We start with a minibinder of 63 residues, whose two helices lie against a Chlamydia protein, the Type I restriction enzyme R protein N-terminal domain-containing protein. Every structure here is computed, and every outcome comes from comparing predicted interfaces, with nothing measured.

The target sequence, which may be one domain of the protein, is: MSLLNLPSSQDSASEDSTSQSQIFDPIRNRELVSTPEEKVRQRLLSFLMHKLNYPKKLIIIEKELKTLFPLLMRKGTLIPKRRPDILIITPPTYTDAQGNTHNLGDPKPLLLIECKALAVNQNALKQLLSYNYSIGATCIAMAGKHSQVSALFNPKTQTLDFYPGLPEYSQLLNYFISLNL

The starting binder is: MPGLNKKQQKAFDDFVDAASKLVEALVAAMGGKVKDPAAHLRRYERARKNVNRAFRIYMRALQ

The binder's first helix runs along a target helix, from Gln122 to Ser130, and on to the strands around the target's Phe162. Its second helix covers the target's Gln158 to Asp161, and both ends of the binder meet the target's Tyr133. As we go, any residue numbered above 63 is the target's, and the others are the binder's. Each round modifies the best design so far, which we call the incumbent.

Round one is Arg56→Gln, in the second helix, where the arginine just grazes the target's Gln158. Against the incumbent, it likely ties on binding, so the arginine stays. Glutamine brushes Thr157, Gln158 and Thr159, apparently too lightly to matter.

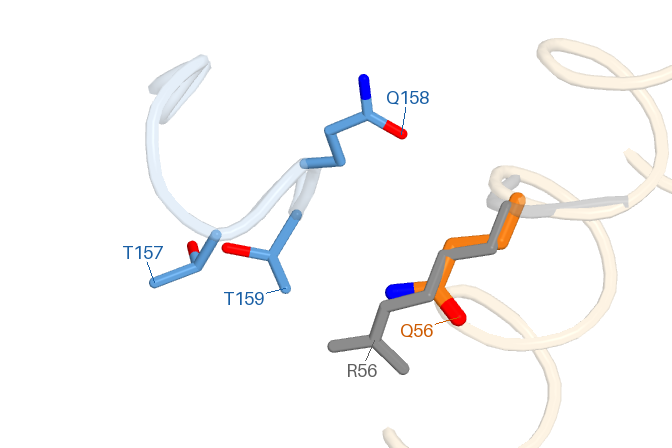
Arg56→Gln is shown with the old side chain in gray, the new one in orange and the target's Thr157, Gln158 and Thr159 in blue. In every panel, a dashed line is a polar contact in that particular model; only those that persist from model to model count as bonds in the text.

Round two pairs Gly31→Glu in the first helix with Arg46→Lys in the second. Neither original residue keeps in touch with the target. The variant shows better predicted binding and becomes the incumbent. Neither new side chain holds a contact either, and the binder's Val23 parts from Val149, so the contacts do not explain the gain. We cannot say which substitution is responsible.

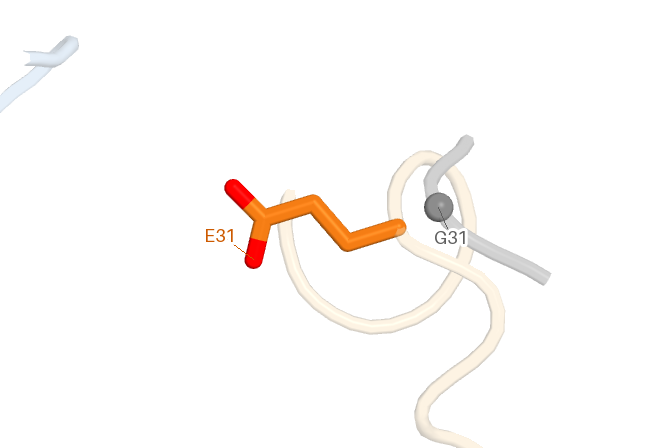
Gly31→Glu is shown, with no target residue near enough to draw.

Round three is Arg48→Leu, at a second-helix arginine that forms a salt bridge with the target's Asp161. With this substitution, predicted affinity falls, and we keep arginine. Leucine finds no lasting partner, while the binder's Leu26 loses Val149 and Tyr163, and Asn52 loses Thr159. Removing the charge pair plausibly loosens the fit along the strands in this design.

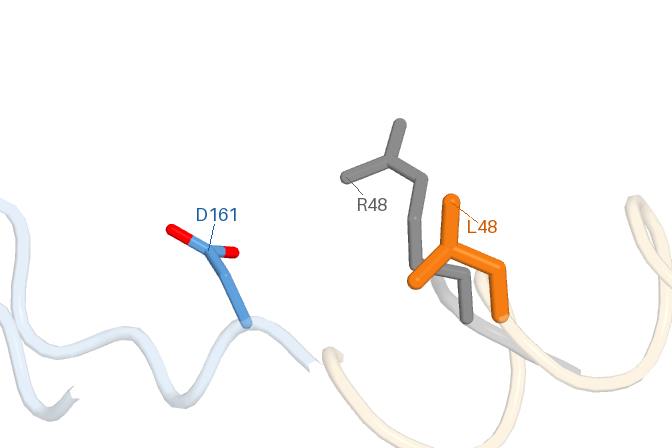
Arg48→Leu appears with the target's Asp161.

Round four tries Glu24→Phe, at a first-helix residue with no regular hold on the target. Against the incumbent, it is predicted to tie on binding, and we set it aside. The ring does reach Asn121 and Gln122, and Val23 regains Val149, so added contact need not bring a benefit.

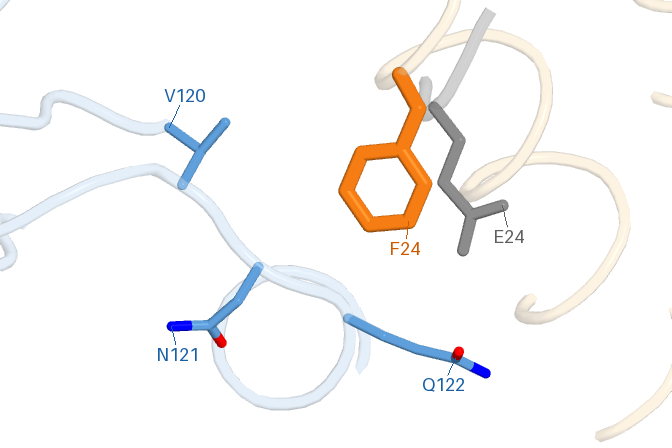
Glu24→Phe is drawn with the target's Val120, Asn121 and Gln122.

Round five is Leu62→Glu, near the end of the second helix, where leucine rests on the target's Tyr133. The variant shows poorer predicted binding, so leucine remains. Glutamate still lies against Tyr133 and even hydrogen-bonds to it. Perhaps that bond cannot repay the cost of drawing a charge partly out of water and placing it beside an aromatic ring.

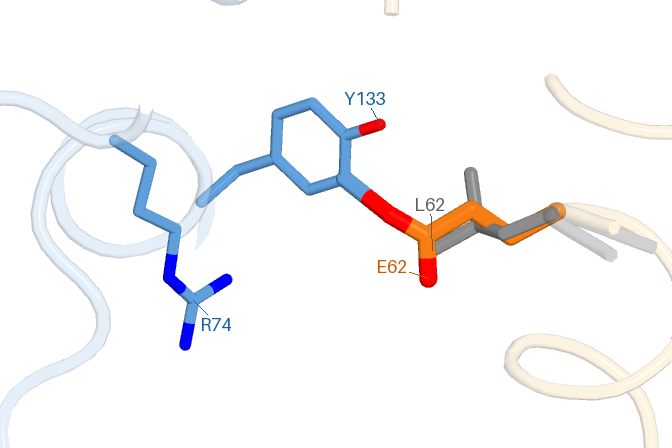
Leu62→Glu is shown with the target's Arg74 and Tyr133.

Round six makes Met1→Ile in the binder's opening loop, where methionine touches the target's Ser130 and Tyr133. With isoleucine, affinity is expected to stay put, and the incumbent stands. The same contacts persist, suggesting that either hydrophobic side chain serves.

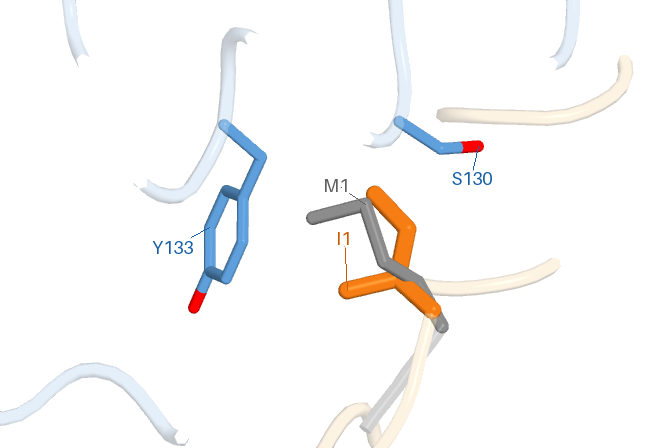
Met1→Ile appears beside the target's Ser130 and Tyr133.

Round seven is Ser20→Trp, midway along the first helix, where serine sits against the target's Gln122. Against the incumbent, it is predicted to win on binding, and we carry it forward. Tryptophan spreads across Val120, Asn121, Gln122 and Leu125, and the binder's Asp17 gains a hydrogen bond to Gln122. The broad ring probably covers a partly hydrophobic patch that serine is too small to reach.

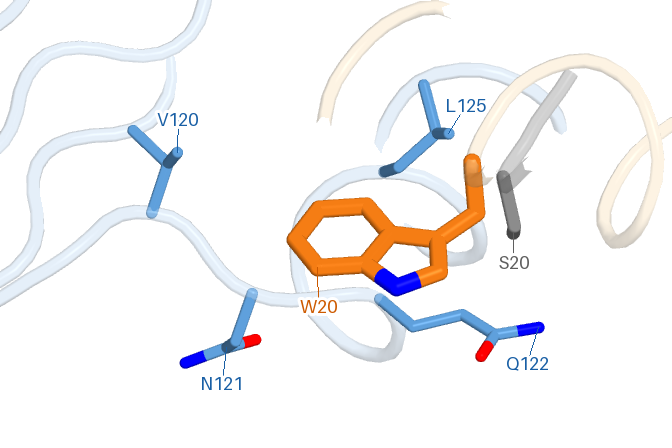
Ser20→Trp is drawn with the target's Val120, Asn121, Gln122 and Leu125.

Round eight tries Val51→Ser in the second helix, where valine only skims the target's Leu160 and Phe162. The variant shows better computed binding and takes over as incumbent. Serine itself merely brushes Phe162. Elsewhere, the binder's Leu4 now meets Tyr133, Val16 meets Gln122 and Val27 meets Ser147. Meanwhile the Arg48 salt bridge disappears, as do hydrogen bonds from Asn52 and Arg56 to the target's backbone at Leu160 and Gln158. The smaller side chain may let the binder settle differently, trading polar links for packing.

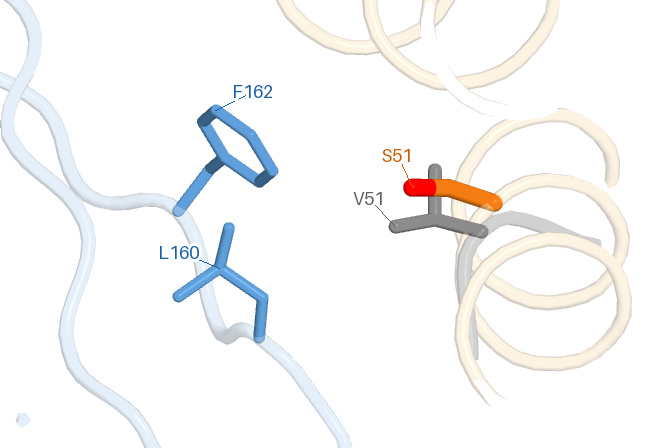
Val51→Ser is shown with the target's Leu160 and Phe162.

Round nine combines Asp17→Lys and Trp20→Phe. The aspartate hydrogen-bonds to the target's Gln122, and the tryptophan covers the surrounding patch. With both substitutions, predicted affinity stays about level, so neither is kept. Phenylalanine touches the same residues as tryptophan, while lysine hardly reaches Gln122. The binder's Leu4 loses Tyr133 and Met30 loses Gln148. It seems another large hydrophobic ring can serve here, though the two effects are not separated.

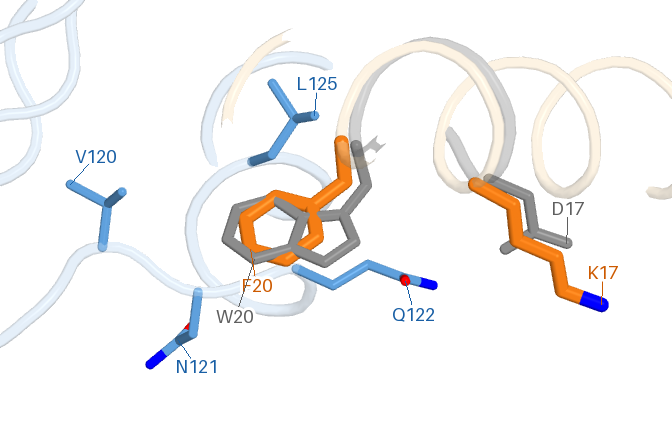
Trp20→Phe and Asp17→Lys appear with the target's Val120, Asn121, Gln122 and Leu125.

Round ten combines Val16→Glu and Trp20→Asn. The valine lies against the target's Gln122 and Lys126, one helical turn from the tryptophan and its patch. Against the incumbent, the pair likely loses on binding in the model, and we drop it. Glutamate touches Lys126 and Leu129, and asparagine retains only Gln122. The binder's Phe12 leaves Lys126, Asp13 loses its salt bridge to that lysine, and Asp17 loses its hydrogen bond, although the Arg48 bridge and Leu26's contact with Val149 return. Uncovering the patch could be the cost, as could putting a charge at a packed position.

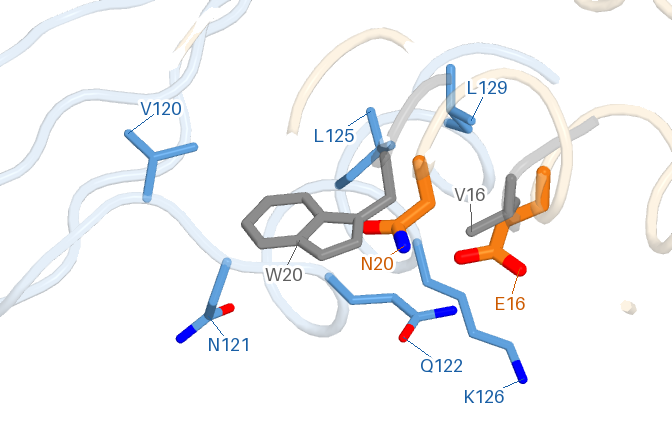
Val16→Glu and Trp20→Asn are drawn with the target's Val120, Asn121, Gln122, Leu125, Lys126 and Leu129.

Round eleven is Glu31→Asn. In the present incumbent, this glutamate has a hydrogen bond to the target's Ser147. The variant shows essentially unchanged predicted binding, and glutamate stays. Asparagine makes only glancing contact with His146 and Ser147, and the binder's Val27 leaves Ser147, suggesting that these contacts contribute little.

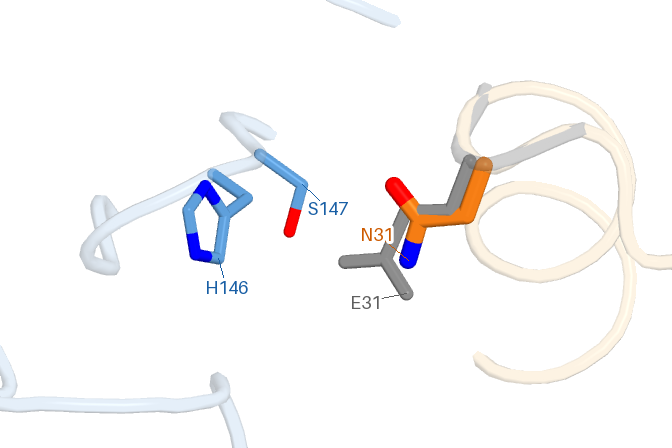
Glu31→Asn is shown with the target's His146 and Ser147.

Round twelve makes Phe12→Leu in the first helix, where the ring lies across the target's Lys126, Leu129 and Ser130. With leucine, modelled affinity holds about steady, so we retain phenylalanine. Leucine keeps only Leu129, while the binder's Phe15 picks up Phe162. Hydrophobic contact with Leu129 may be enough, or the added packing may compensate.

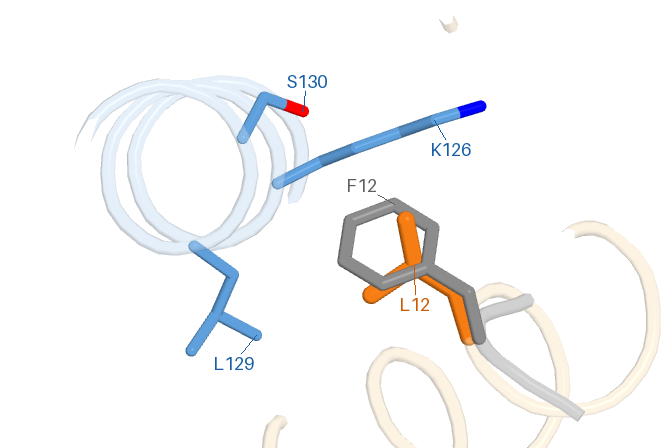
Phe12→Leu appears with the target's Lys126, Leu129 and Ser130.

Round thirteen is Glu31→Arg, again replacing the hydrogen-bond partner of the target's Ser147. Against the incumbent, the prediction is a tie on binding, and nothing is carried forward. Arginine leans on His146 instead. The sign of the charge appears to matter little here.

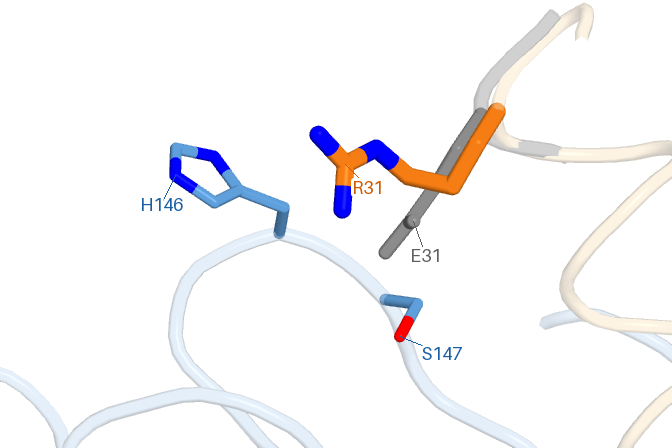
Glu31→Arg is drawn beside the target's His146 and Ser147.

Round fourteen tries Glu31→Leu, at that same glutamate bonded to Ser147. The variant shows much the same computed binding and is set aside. Leucine also rests on the target's His146. With acidic, basic, polar and hydrophobic residues faring alike, this looks like a tolerant edge of the interface.

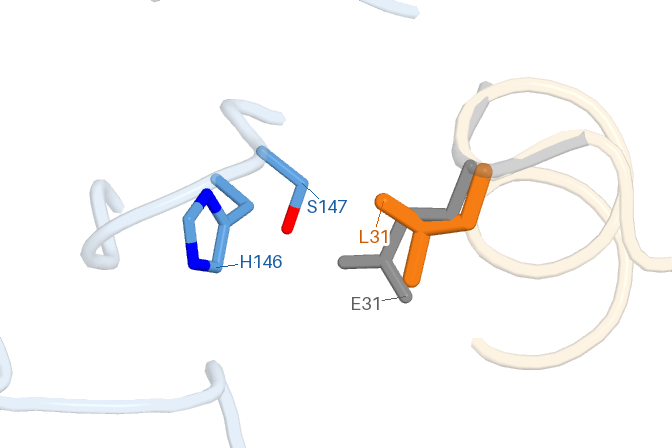
Glu31→Leu is shown next to the target's His146 and Ser147.

Round fifteen is Phe55→Tyr, at a second-helix ring nestled against the target's Phe153, Gln158, Thr159 and Leu160. With tyrosine, affinity is predicted to stay put, and phenylalanine remains. Tyrosine keeps all those partners, so the shared ring probably does the work and the hydroxyl is simply accommodated.

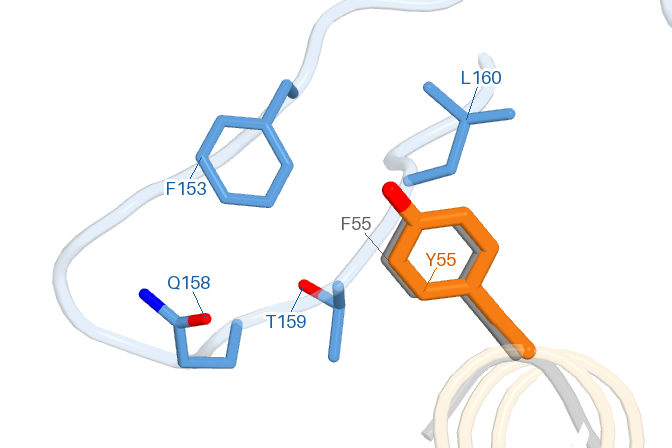
Phe55→Tyr appears with the target's Phe153, Gln158, Thr159 and Leu160.

Round sixteen makes Leu62→Phe, at the leucine resting on the target's Tyr133. Against the incumbent, it is expected to tie on binding, and we keep leucine. Phenylalanine holds on to Tyr133, though the binder's Leu4 loses it. Taken with the glutamate result, this suggests that being nonpolar matters more here than exact shape.

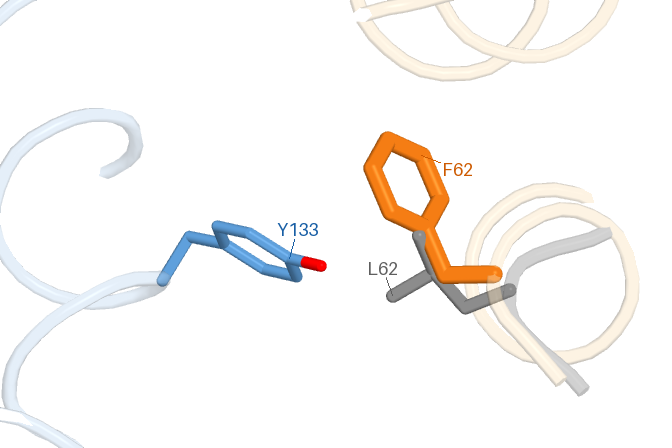
Leu62→Phe is drawn with the target's Tyr133.

Round seventeen tries Asn52→Asp in the second helix, where asparagine touches the target's Thr159. The variant shows about the same predicted binding, so the incumbent stands. Aspartate preserves that contact but brings a negative charge near Asp161. Any repulsion seems mild, perhaps because water screens it.

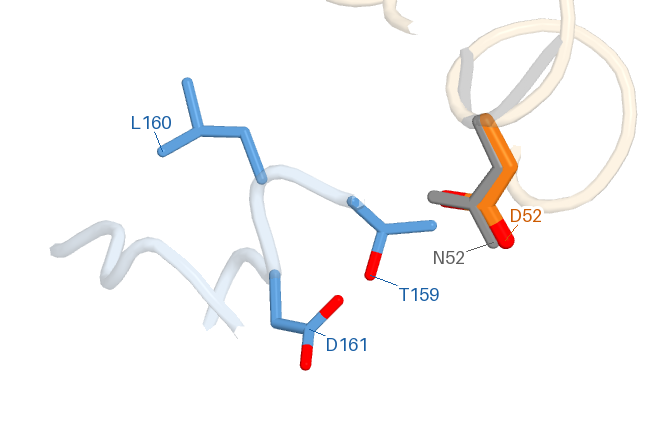
Asn52→Asp is shown with the target's Thr159, Leu160 and Asp161.

Round eighteen combines Trp20→His and Phe55→Thr. The tryptophan spans the target's Val120, Asn121, Gln122 and Leu125, and the phenylalanine meets Phe153 and Gln158 through Leu160. With both substitutions, predicted affinity drops sharply, and neither is kept. Histidine retains only Gln122, and threonine only Thr159. The packing gained in round eight also goes, although the binder's Leu26 and Met30 gain Val149 and Arg56 gains Thr159. Smaller, more polar residues probably leave both patches poorly covered, but we cannot divide the loss between them.

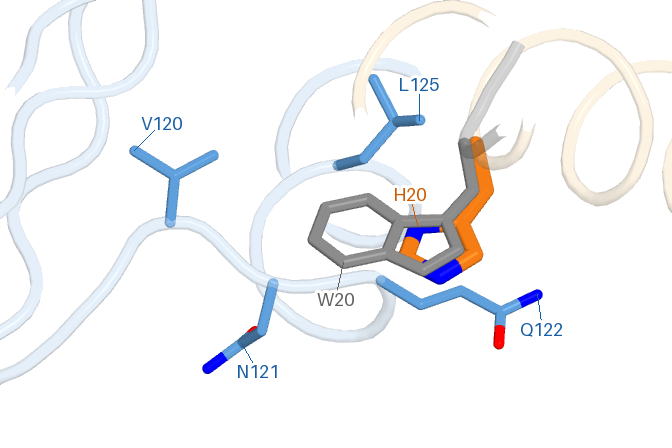
Trp20→His appears with the target's Val120, Asn121, Gln122 and Leu125.

The best design overall is therefore the incumbent from round eight, carrying Ser20→Trp, Gly31→Glu, Arg46→Lys and Val51→Ser. It is predicted to bind far better than the start, and its interface is modelled with confidence.

Its sequence is: MPGLNKKQQKAFDDFVDAAWKLVEALVAAMEGKVKDPAAHLRRYEKARKNSNRAFRIYMRALQ

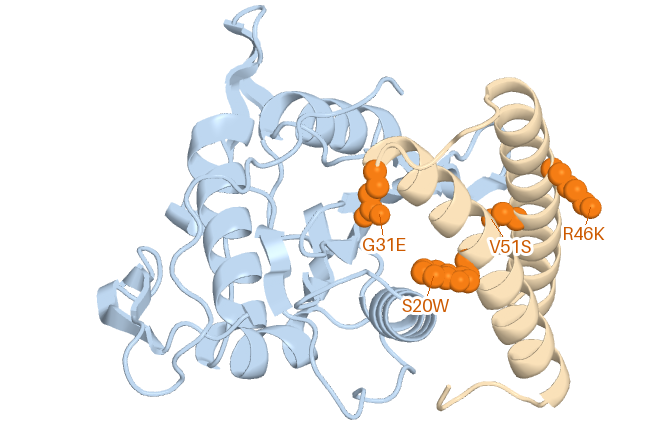
The whole final complex shows the target in pale blue and the binder in pale orange, with side chains that differ from the start as orange spheres.

So what does this target want from a binder? The predictions favor a large hydrophobic ring at binder position 20, tryptophan or probably phenylalanine, reaching the target's Val120 and Leu125. They favor phenylalanine or tyrosine at 55, against Phe153 and Leu160, and leucine or phenylalanine at 62, against Tyr133. Between these sites, the binder's Phe15, Ala19, Leu22, Val23 and Leu26 form a nonpolar face over Leu129, Leu160 and Phe162, although no round varies them.

At 51, serine is favored over valine, apparently indirectly. At 48, arginine is favored over leucine, with the caution that its salt bridge is absent from the final model. Positions 1 and 12 each accept another hydrophobic residue, and 31 accepts very different side chains. What the predictions advise against is glutamate at 62, and a smaller polar residue at 20 together with either glutamate at 16 or threonine at 55.